Biochemist: The target is tRNA (guanosine(18)-2'-O)-methyltransferase from Bacteria candidate phyla.

Target sequence: MGTKERKQKIQKIMSARQSGCVVVLEDVSDPHNAAAVIRTAEALGISDVWLIFNEGKSFNPRKVGDKSSSHANKWMRFQKFKSSRECIESLRRDGYEIVATALTTNAESLYSANLKSDKIALFFGNEHSGLSLETIEAADRKISIPMRGMVQSLNISVTAGIVMYEVTRQRMENFDRYMISDVDAKKLTKEFNNE

Starting antibody Fv, numbered sequentially along each chain: VH: EVQLVESGGGLVQPGGSLRLSCAASGFTKSFKIESWVRQAPGKGLEWVATIFTSTGDAYYLDSVKGRFTISRDSSKNTLYLQMNSLRAEDTAVYYCAPVVLFALKYWGQGTLVTVSS VL: DIQMTQSPSSLSASVGDRVTITCKASQNVGNELAWYQQKPGKAPKTLIYLASNLYTGVPSRFSGSGSGTDFTLTISSLQPEDFATYFCLQAYDIPFTFGQGTKVEIK

Predicted starting complex, target first:
């Protein structure tokens, strides 16, 4: 893609990016899973992926994945947190509805959940242990994908993809409501053009 | 509900000038891509110009390049089309229409520009 | 520039008929294709965006399909208010371009 075509593409996608949607990865340990989530978020116009490293081990989200998936990282914003509490407090301060993906008995089915909040934060947990109890108890809502087969769970990047798609699908009913602000569009455009 | 109101059309002689305005209301966000589209009497739709508000970059139909200027006043939420050196073939109804999700999603009622001697 | 070719340019149909209008792009536009309805003396009205998504308030008898270069607008059971001219638009690349239009008339 030439420089002129790239510049036009960057400007054009600003009318299609979503505001008020943060994907939060709590203690996701495999960088390949994070890379997959980041690529899916970018493709759906979700600009914000936040990462929580409760146990001190971190990775650089701009460096994860192979060459093809690392191109998506360029079109994303990241924040890292040392604790789930700090992340949750930040989201609450900004007025976000916190939605946990969890297999609790009181989880809403993704098939029927209303996910059209103006500010929604979607939490996905560790590949093996899921979300921390602290996060599940702090969440405003809990959702799950009902299993219809023999497996009890999905890979976290697949789960995140399905949930992000469903949020996007619901938002498409009135997308104007979720367009990014002028300030964000100008800032993202400068960042994407390396300015 | 989103409302777009075009104004500034009228009768003008060839070589003359007009400035069209499009006032937007009922939209809680700002449009990122704004366009003018025209339709000559009895003819199809023709894209005229687009401005990207994130950069201020503007693009034009070849036949109007150098004669028309698209601009936006963000403080007034108003889109403009300055039309200079008007020709008979510029006679049309002019619509403003923002691009949302890769479509000209909303349309005003249009304003008629007639260029004749 | 991307050229959009609609077929047919006009058609005559009766109330209750199934109507199909096609739009072909000269190059791949993904799903960045919209459909508009226009009645005489009126502004265009958005029917479909992103190839297949119905705009708010558009009756379910309208549907859109296709991706890439070949797109279809279908009216499953034509109603009296559907006699109008229909346009496709690609907003994939500048300049944005319309099909020439398809006039749907009473038979």
């Amino acid at each position: 893609m030439g420089t002129k075509e790239r510049k036009q593409k960057i400007q054009k996608i600003m009318s299609a990016r979503q505001s008020g949607c943060v994907v939060v990865l709590e203690d996701v340990s495999d960088p390949h899973n994070a890379a997959a989530v980041i690529r899916t978020a970018e493709a759906l116009g979700i600009s914000d992926v936040w990462l929580i490293f409760n146990e001190g081990k971190s990775f650089n989200p701009r460096k994860v994945g192979d060459k093809s998936s690392s191109h998506a990282n360029k079109w994303m914003r990241f924040q890292k947190f040392k604790s789930s509490r700090e992340c949750i407090e930040s989201l609450r301060r900004d007025g976000y509805e916190i939605v946990a993906t969890a297999l609790t008995t009181n989880a809403e089915s993704l098939y029927s959940a209303n996910l059209k909040s103006d500010k929604i934060a979607l939490f996905f947990g560790n590949e093996h242990s899921g979300l921390s109890l602290e996060t599940i108890e702090a969440a405003d809502r809990k959702i799950s994908i009902p299993m219809r087969g023999m497996v009890q769970s999905l890979n976290i990047s697949v789960t995140a993809g399905i949930v992000m798609y469903e949020v996007t699908r619901q938002r498409m009913e009135n997308f104007d409501r979720y367009m990014i602000s002028d300030v964000d569009a100008k800032k993202l455009t400068k960042e994407f053009n390396n300015e | 509900e989103v409302q777009l109101v075009e104004s500034g059309g009228g009768l003008v002689q060839p070589g003359g000038s007009l400035r069209l305005s499009c006032a937007a209301s009922g939209f809680t966000k700002s449009f990122k891509i704004e366009s003018w589209v025209r339709q000559a009497p009895g003819k199809g739709l023709e894209w005229v110009a687009t401005i990207f508000t994130s950069t201020g970059d503007a693009y034009y139909l070849d036949s109007v390049k150098g004669r028309f200027t698209i601009s936006r006043d963000s403080s007034k939420n108003t889109l403009y089309l300055q039309m200079n050196s008007l020709r008979a073939e510029d006679t049309a109804v002019y619509y403003c229409a923002p691009v949302v999700l890769f479509a000209l999603k909303y349309w005003g009622q249009g304003t008629l520009v007639t260029v004749s001697s | 520039d991307i050229q959009m070719t609609q077929s047919p340019s006009s058609l005559s149909a009766s109330v209750g008929d199934r109507v199909t209008i096609t739009c072909k792009a000269s190059q791949n536009v993904g799903n960045e294709l919209a459909w508009y309805q226009q009645k005489p003396g009126k502004a265009p009205k958005t029917l479909i965006y992103l190839a297949s998504n119905l705009y708010t308030g558009v009756p379910s008898r309208f549907s859109g399909s296709g991706s890439g270069t070949d797109f279809t607008l279908t009216i499953s059971s034509l109603q009296p208010e559907d006699f109008a001219t229909y346009f496709c638009l690609q907003a994939y690349d500048i300049p944005f371009t319309f099909g020439q239009g398809t006039k749907v008339e009473i038979k």

Structural biologist: All the structures and binding outcomes here are computed predictions rather than measurements.

Biochemist: What happens with heavy F52→L and T55→S?

Structural biologist: Heavy F52 lies against target Q11 and K12, and heavy T55 hydrogen-bonds to that Q11. The variant ranks far lower. It has no reliable placement; smaller side chains may cover Q11 poorly, but neither swap is isolated.

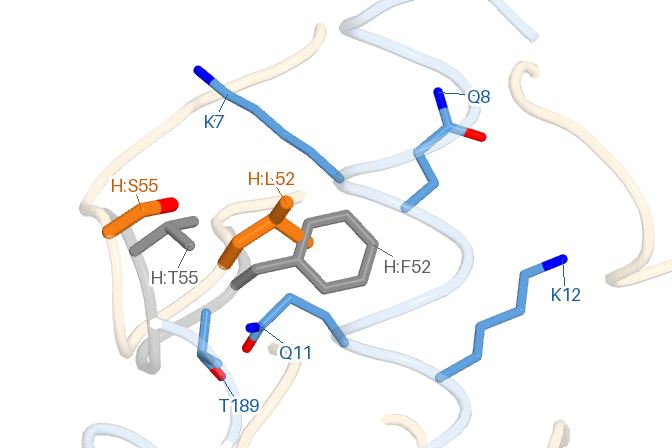
Heavy F52→L and T55→S near target Q11 and K12, with old side chains gray, new ones orange and target residues blue. Each close-up shows one of several predicted models, with close polar atoms joined by dashes; the text goes by what most predictions agree on, which may be fewer bonds.

Biochemist: And heavy I33→R with light G30→Y?

Structural biologist: Heavy I33 contacts target K12 and S15, while light G30 has no steady partner. This is a much poorer predicted binder, with uncertain geometry. Arginine may be repelled by the target lysine.

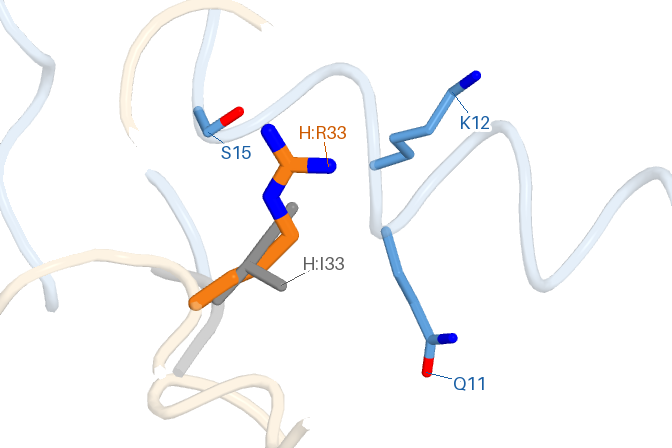
Heavy I33→R, overlaid on the parent's pose, near target Q11, K12 and S15.

Biochemist: What about light I94→F?

Structural biologist: Light I94, in CDR-L3, grazes target Q8. Predicted binding is essentially unchanged. Phenylalanine also just brushes Q8, so its bulk seems to add little, and the parent sequence stays.

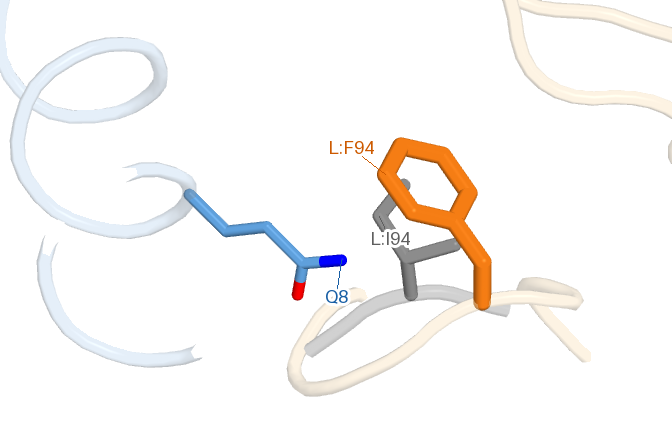
Light I94→F beside target Q8.

Biochemist: How do heavy T53→E, heavy L101→I and light I94→Y fare?

Structural biologist: Heavy T53 skims target D182 and K186, light I94 skims target Q8, and heavy L101 nestles against target A16, M172 and F175. The predicted effect is strongly negative. No dependable arrangement emerges. Isoleucine's earlier branching might misfit that hydrophobic patch, or glutamate might repel D182.

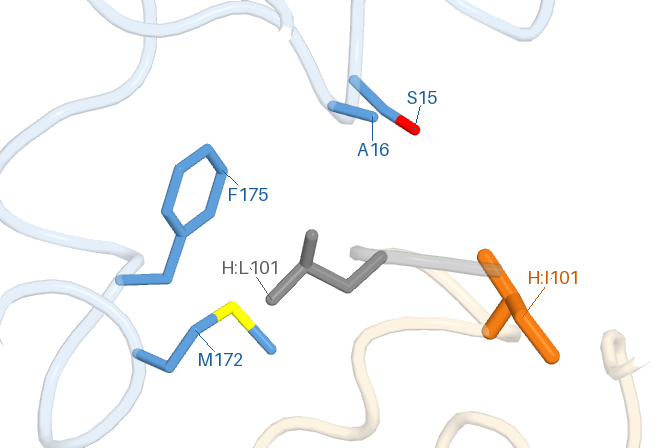
Heavy L101→I, overlaid on the parent's pose, near target A16, M172 and F175.

Biochemist: And heavy F52→L, heavy L101→F and light N53→F?

Structural biologist: Heavy F52 meets target Q11 and K12, heavy L101 occupies that hydrophobic patch, and light N53 makes no lasting contact. Together the swaps are predicted to weaken binding greatly. The new contacts are unclear, but reshaping both packing residues may spoil the fit.

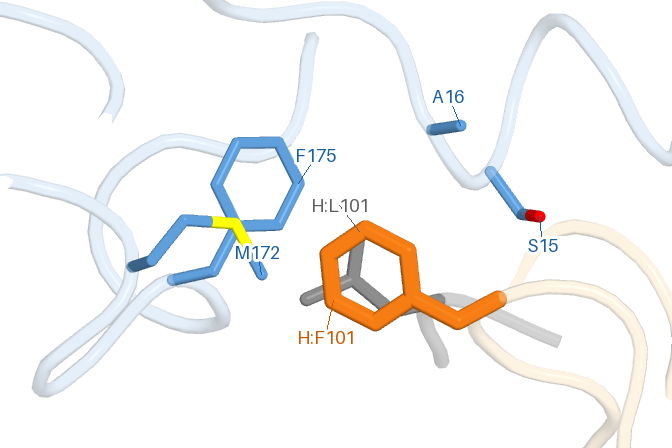
Heavy L101→F near target A16, M172 and F175.

Biochemist: What of heavy Y59→L, heavy V100→A and light Y49→F?

Structural biologist: The original residues rest on target Q8, M179 and M172, respectively. This variant ranks far lower and cannot be placed with confidence. Every swap trims a contacting side chain, so the losses may add up.

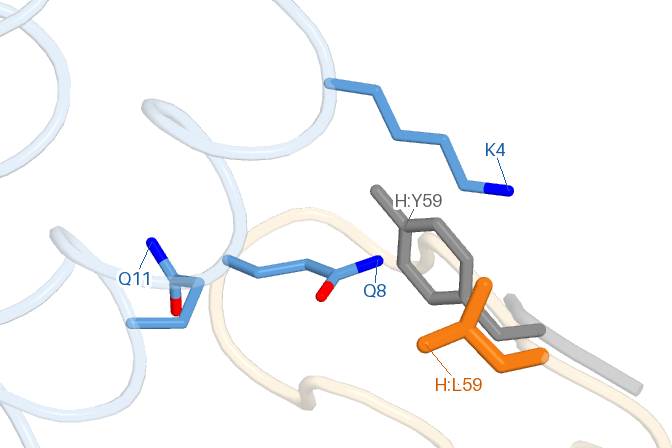
Heavy Y59→L near target K4, Q8 and Q11.

Biochemist: How about heavy K32→M, I33→D and D57→E?

Structural biologist: Heavy K32 forms a salt bridge with target D182 and hydrogen-bonds to the target's I180 backbone. Heavy I33 touches target K12 and S15, and heavy D57 pairs with target K7. The combination is predicted to destabilize the complex severely. Its geometry is unresolved, though losing lysine's charge and putting aspartate in a packing position are plausible costs.

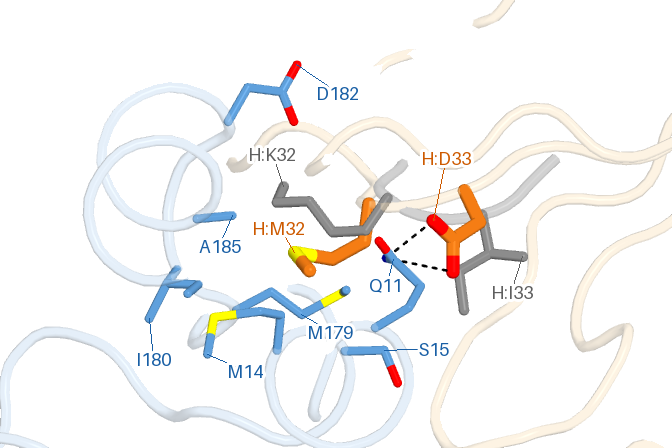
Heavy K32→M and I33→D near target S15, I180 and D182.

Biochemist: What does heavy S54→I do?

Structural biologist: Heavy S54, in CDR-H2, touches target A185 and hydrogen-bonds to target T189. The variant is a better predicted binder and becomes the parent sequence. Isoleucine gives up that bond but lies along target D182, A185 and K186. Broader packing on this helix probably outweighs the lost polar contact.

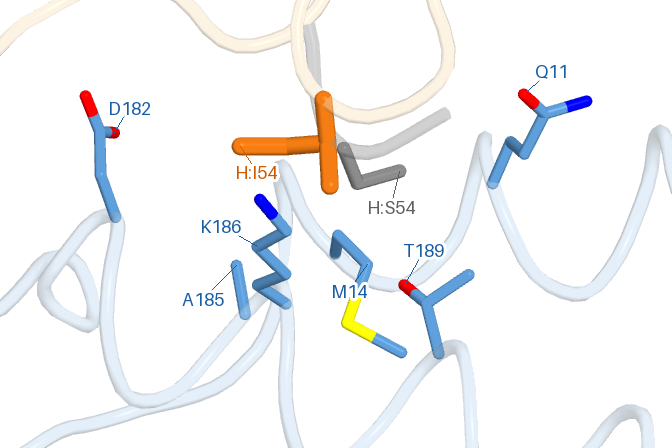
Heavy S54→I near target D182, A185, K186 and T189.

Biochemist: And heavy K32→R?

Structural biologist: Besides bonding to target D182 and I180, this CDR-H1 lysine rests against target S15 and A185. The predicted effect is negative. Arginine keeps those bonds and adds one to the target's S181 backbone, but heavy I33 loses target S15 and heavy I54 loses target D182. The bulkier group may displace its neighbors.

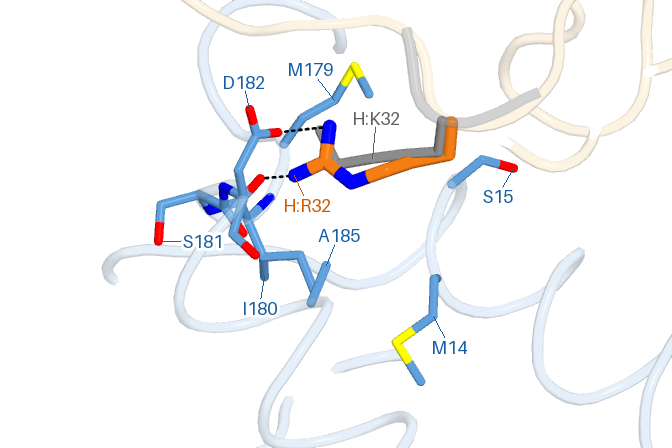
Heavy K32→R near target I180, S181 and D182.

Biochemist: What about heavy L101→M with light Y92→A?

Structural biologist: Heavy L101 sits on target A16, M172 and F175, and the light Y92 backbone hydrogen-bonds to target K12. This variant ranks lower. Those contacts survive, and methionine adds a backbone bond with target S15, though light I94 loses its packing against target Q8. The contacts don't clearly explain the drop.

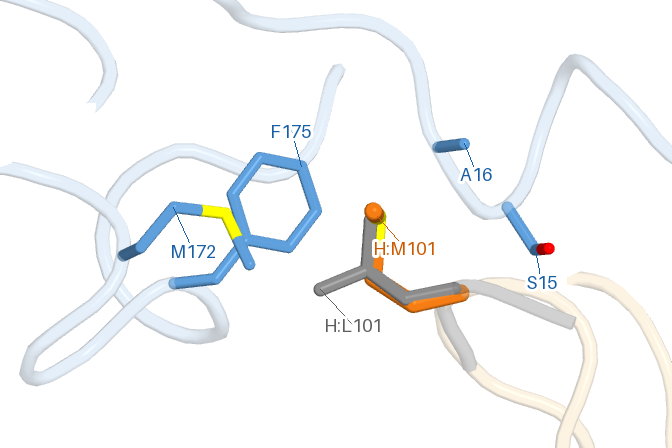
Heavy L101→M near target S15, A16, M172 and F175.

Biochemist: And heavy T55→A, D57→T and V100→N?

Structural biologist: In this parent sequence, heavy T55 hydrogen-bonds to target Q11, which heavy D57 only grazes. Heavy V100 lightly touches target S15, F175, D176 and M179. The swaps are predicted to weaken binding. Alanine holds Q11 through its backbone, threonine has no steady partner, and asparagine bonds to D176, while heavy F102 loses target I13. The new bond may not repay that lost packing.

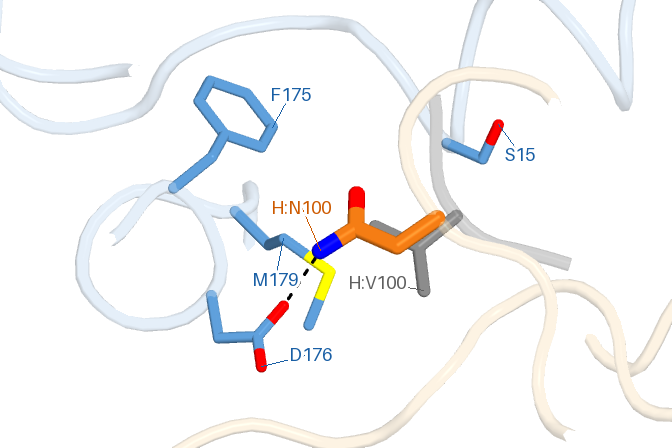
Heavy V100→N near target F175, D176 and M179.

Biochemist: How does light E32→D fare?

Structural biologist: Light E32, in CDR-L1, forms a salt bridge with target K12. The variant is a poorer predicted binder. Aspartate hardly reaches the lysine, and light I94 slips off target Q8. The charge is the same, so the shorter side chain is the likely cause.

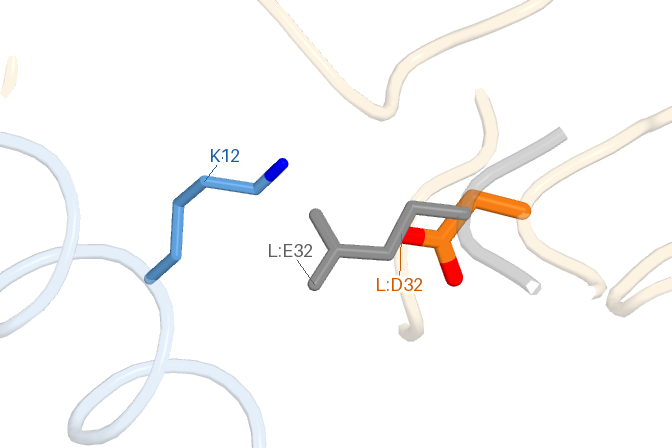
Light E32→D beside target K12.

Biochemist: What happens with heavy K32→E?

Structural biologist: The lysine engages target D182 and the target's I180 backbone. The predicted effect is large and negative, with no trustworthy placement. Glutamate would probably repel D182, and its side chain cannot donate a hydrogen bond to the backbone carbonyl.

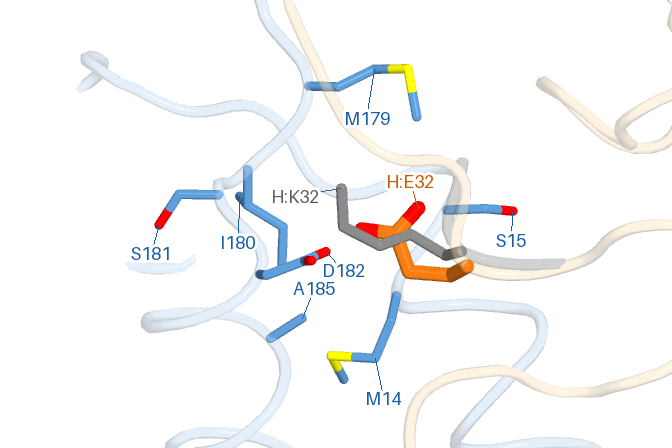
Heavy K32→E near target I180 and D182.

Biochemist: And heavy I33→M with light E32→Q?

Structural biologist: Heavy I33 contacts target S15 and K12, the lysine that pairs with light E32. These swaps are predicted to strengthen binding, and both enter the parent sequence. Methionine lies against target Q11 and K12, and glutamine hydrogen-bonds to K12. Heavy F31 and F52 gain packing on target M179 and M14, respectively, and heavy D57 regains its bridge to target K7, though heavy T55 loses Q11. Flexible methionine may let the loops settle while glutamine preserves the reach that aspartate lacks, but their contributions can't be separated.

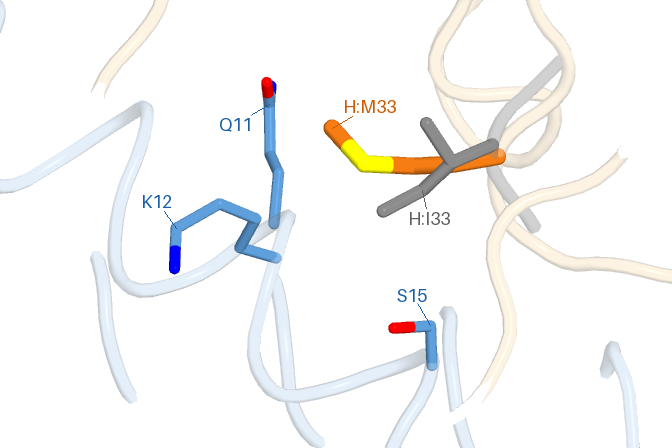
Heavy I33→M near target Q11, K12 and S15.

Biochemist: What of heavy K29→R, light N53→V and light A91→S?

Structural biologist: Heavy K29 hydrogen-bonds to target S19 and the backbone of target R177 and M179. Light N53 brushes target M172, and the light A91 backbone bonds to target K12. The variant ranks higher, so all three carry forward. Arginine keeps only the bond and packing with M179, and the light swaps leave their contacts unchanged. Heavy K32 now touches target S181, and the heavy F102 backbone bonds to target S15. The benefit may be indirect, and no single swap can take the credit.

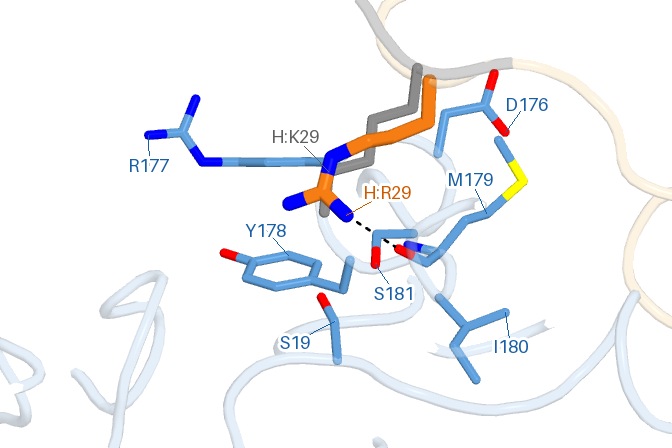
Heavy K29→R near target S19, R177 and M179.

Biochemist: How about heavy F52→P, light Y49→G and light I94→T?

Structural biologist: Heavy F52 now covers target Q11, M14 and T189, the framework residue light Y49 meets target M172, and light I94 meets target Q8. This is a far poorer predicted binder. Proline retains only Q11, and both light positions disengage. Heavy K32 shifts toward target Q11 and S15, losing M14, S181 and A185. Lost packing across both chains probably explains it.

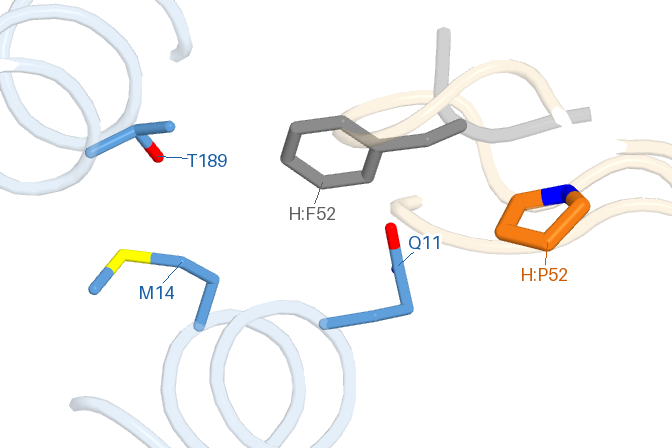
Heavy F52→P near target Q11, M14 and T189.

Biochemist: And heavy V100→W?

Structural biologist: Heavy V100, in CDR-H3, now rests on target F175 and M179. The swap is predicted to destabilize the complex. Tryptophan keeps these contacts, adds target S15 and A16, and bonds to target D176. Heavy R29 gains a bond to target S19, while heavy K32 loses target S181. The contacts alone don't explain the result, though crowding is possible.

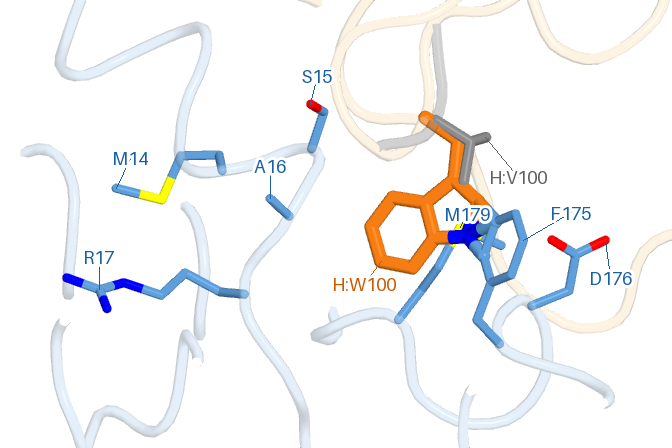
Heavy V100→W near target S15, A16, F175, D176 and M179.

Biochemist: Which design ranks highest overall?

Structural biologist: The one carrying heavy K29→R, I33→M and S54→I with light E32→Q, N53→V and A91→S. It is a far better predicted binder than the start, with a confidently modelled interface.

Its sequence: VH: EVQLVESGGGLVQPGGSLRLSCAASGFTRSFKMESWVRQAPGKGLEWVATIFTITGDAYYLDSVKGRFTISRDSSKNTLYLQMNSLRAEDTAVYYCAPVVLFALKYWGQGTLVTVSS VL: DIQMTQSPSSLSASVGDRVTITCKASQNVGNQLAWYQQKPGKAPKTLIYLASVLYTGVPSRFSGSGSGTDFTLTISSLQPEDFATYFCLQSYDIPFTFGQGTKVEIK

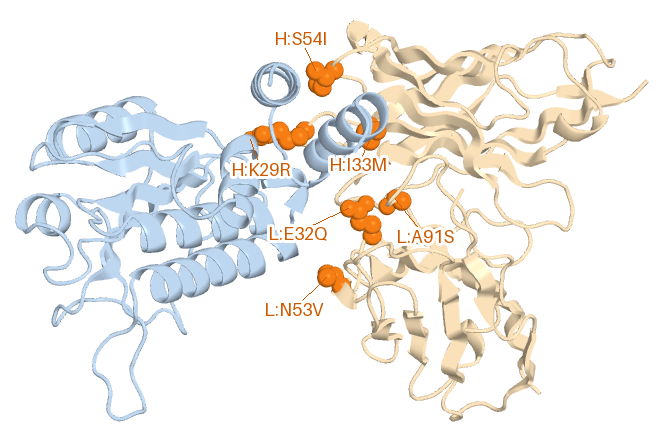
The whole final complex, with the target pale blue, the binder pale orange and side chains that differ from the start as orange spheres.

Biochemist: So what does this target want from a binder?

Structural biologist: The clearest predictions come from single swaps. They favor lysine at heavy 32 for target D182 and the I180 backbone, hydrophobic isoleucine at heavy 54 along target A185 and K186, and compact valine over tryptophan at heavy 100. Light 32 seems to need a polar side chain long enough to reach target K12.

With less certainty, the combined swaps favor uncharged methionine at heavy 33 and aromatic phenylalanine at heavy 52 against the target helix around Q11, plus leucine at heavy 101 on target A16, M172 and F175. Heavy F102 on target A16, and heavy K105 and Y106 on target D176, also support the modelled interface, though no variant alters them.

The predictions argue against reversing the charge at heavy 32, introducing a charge at heavy 33, or trimming several packing residues together. Even conservative swaps and added hydrogen bonds can rank lower when neighboring contacts are lost.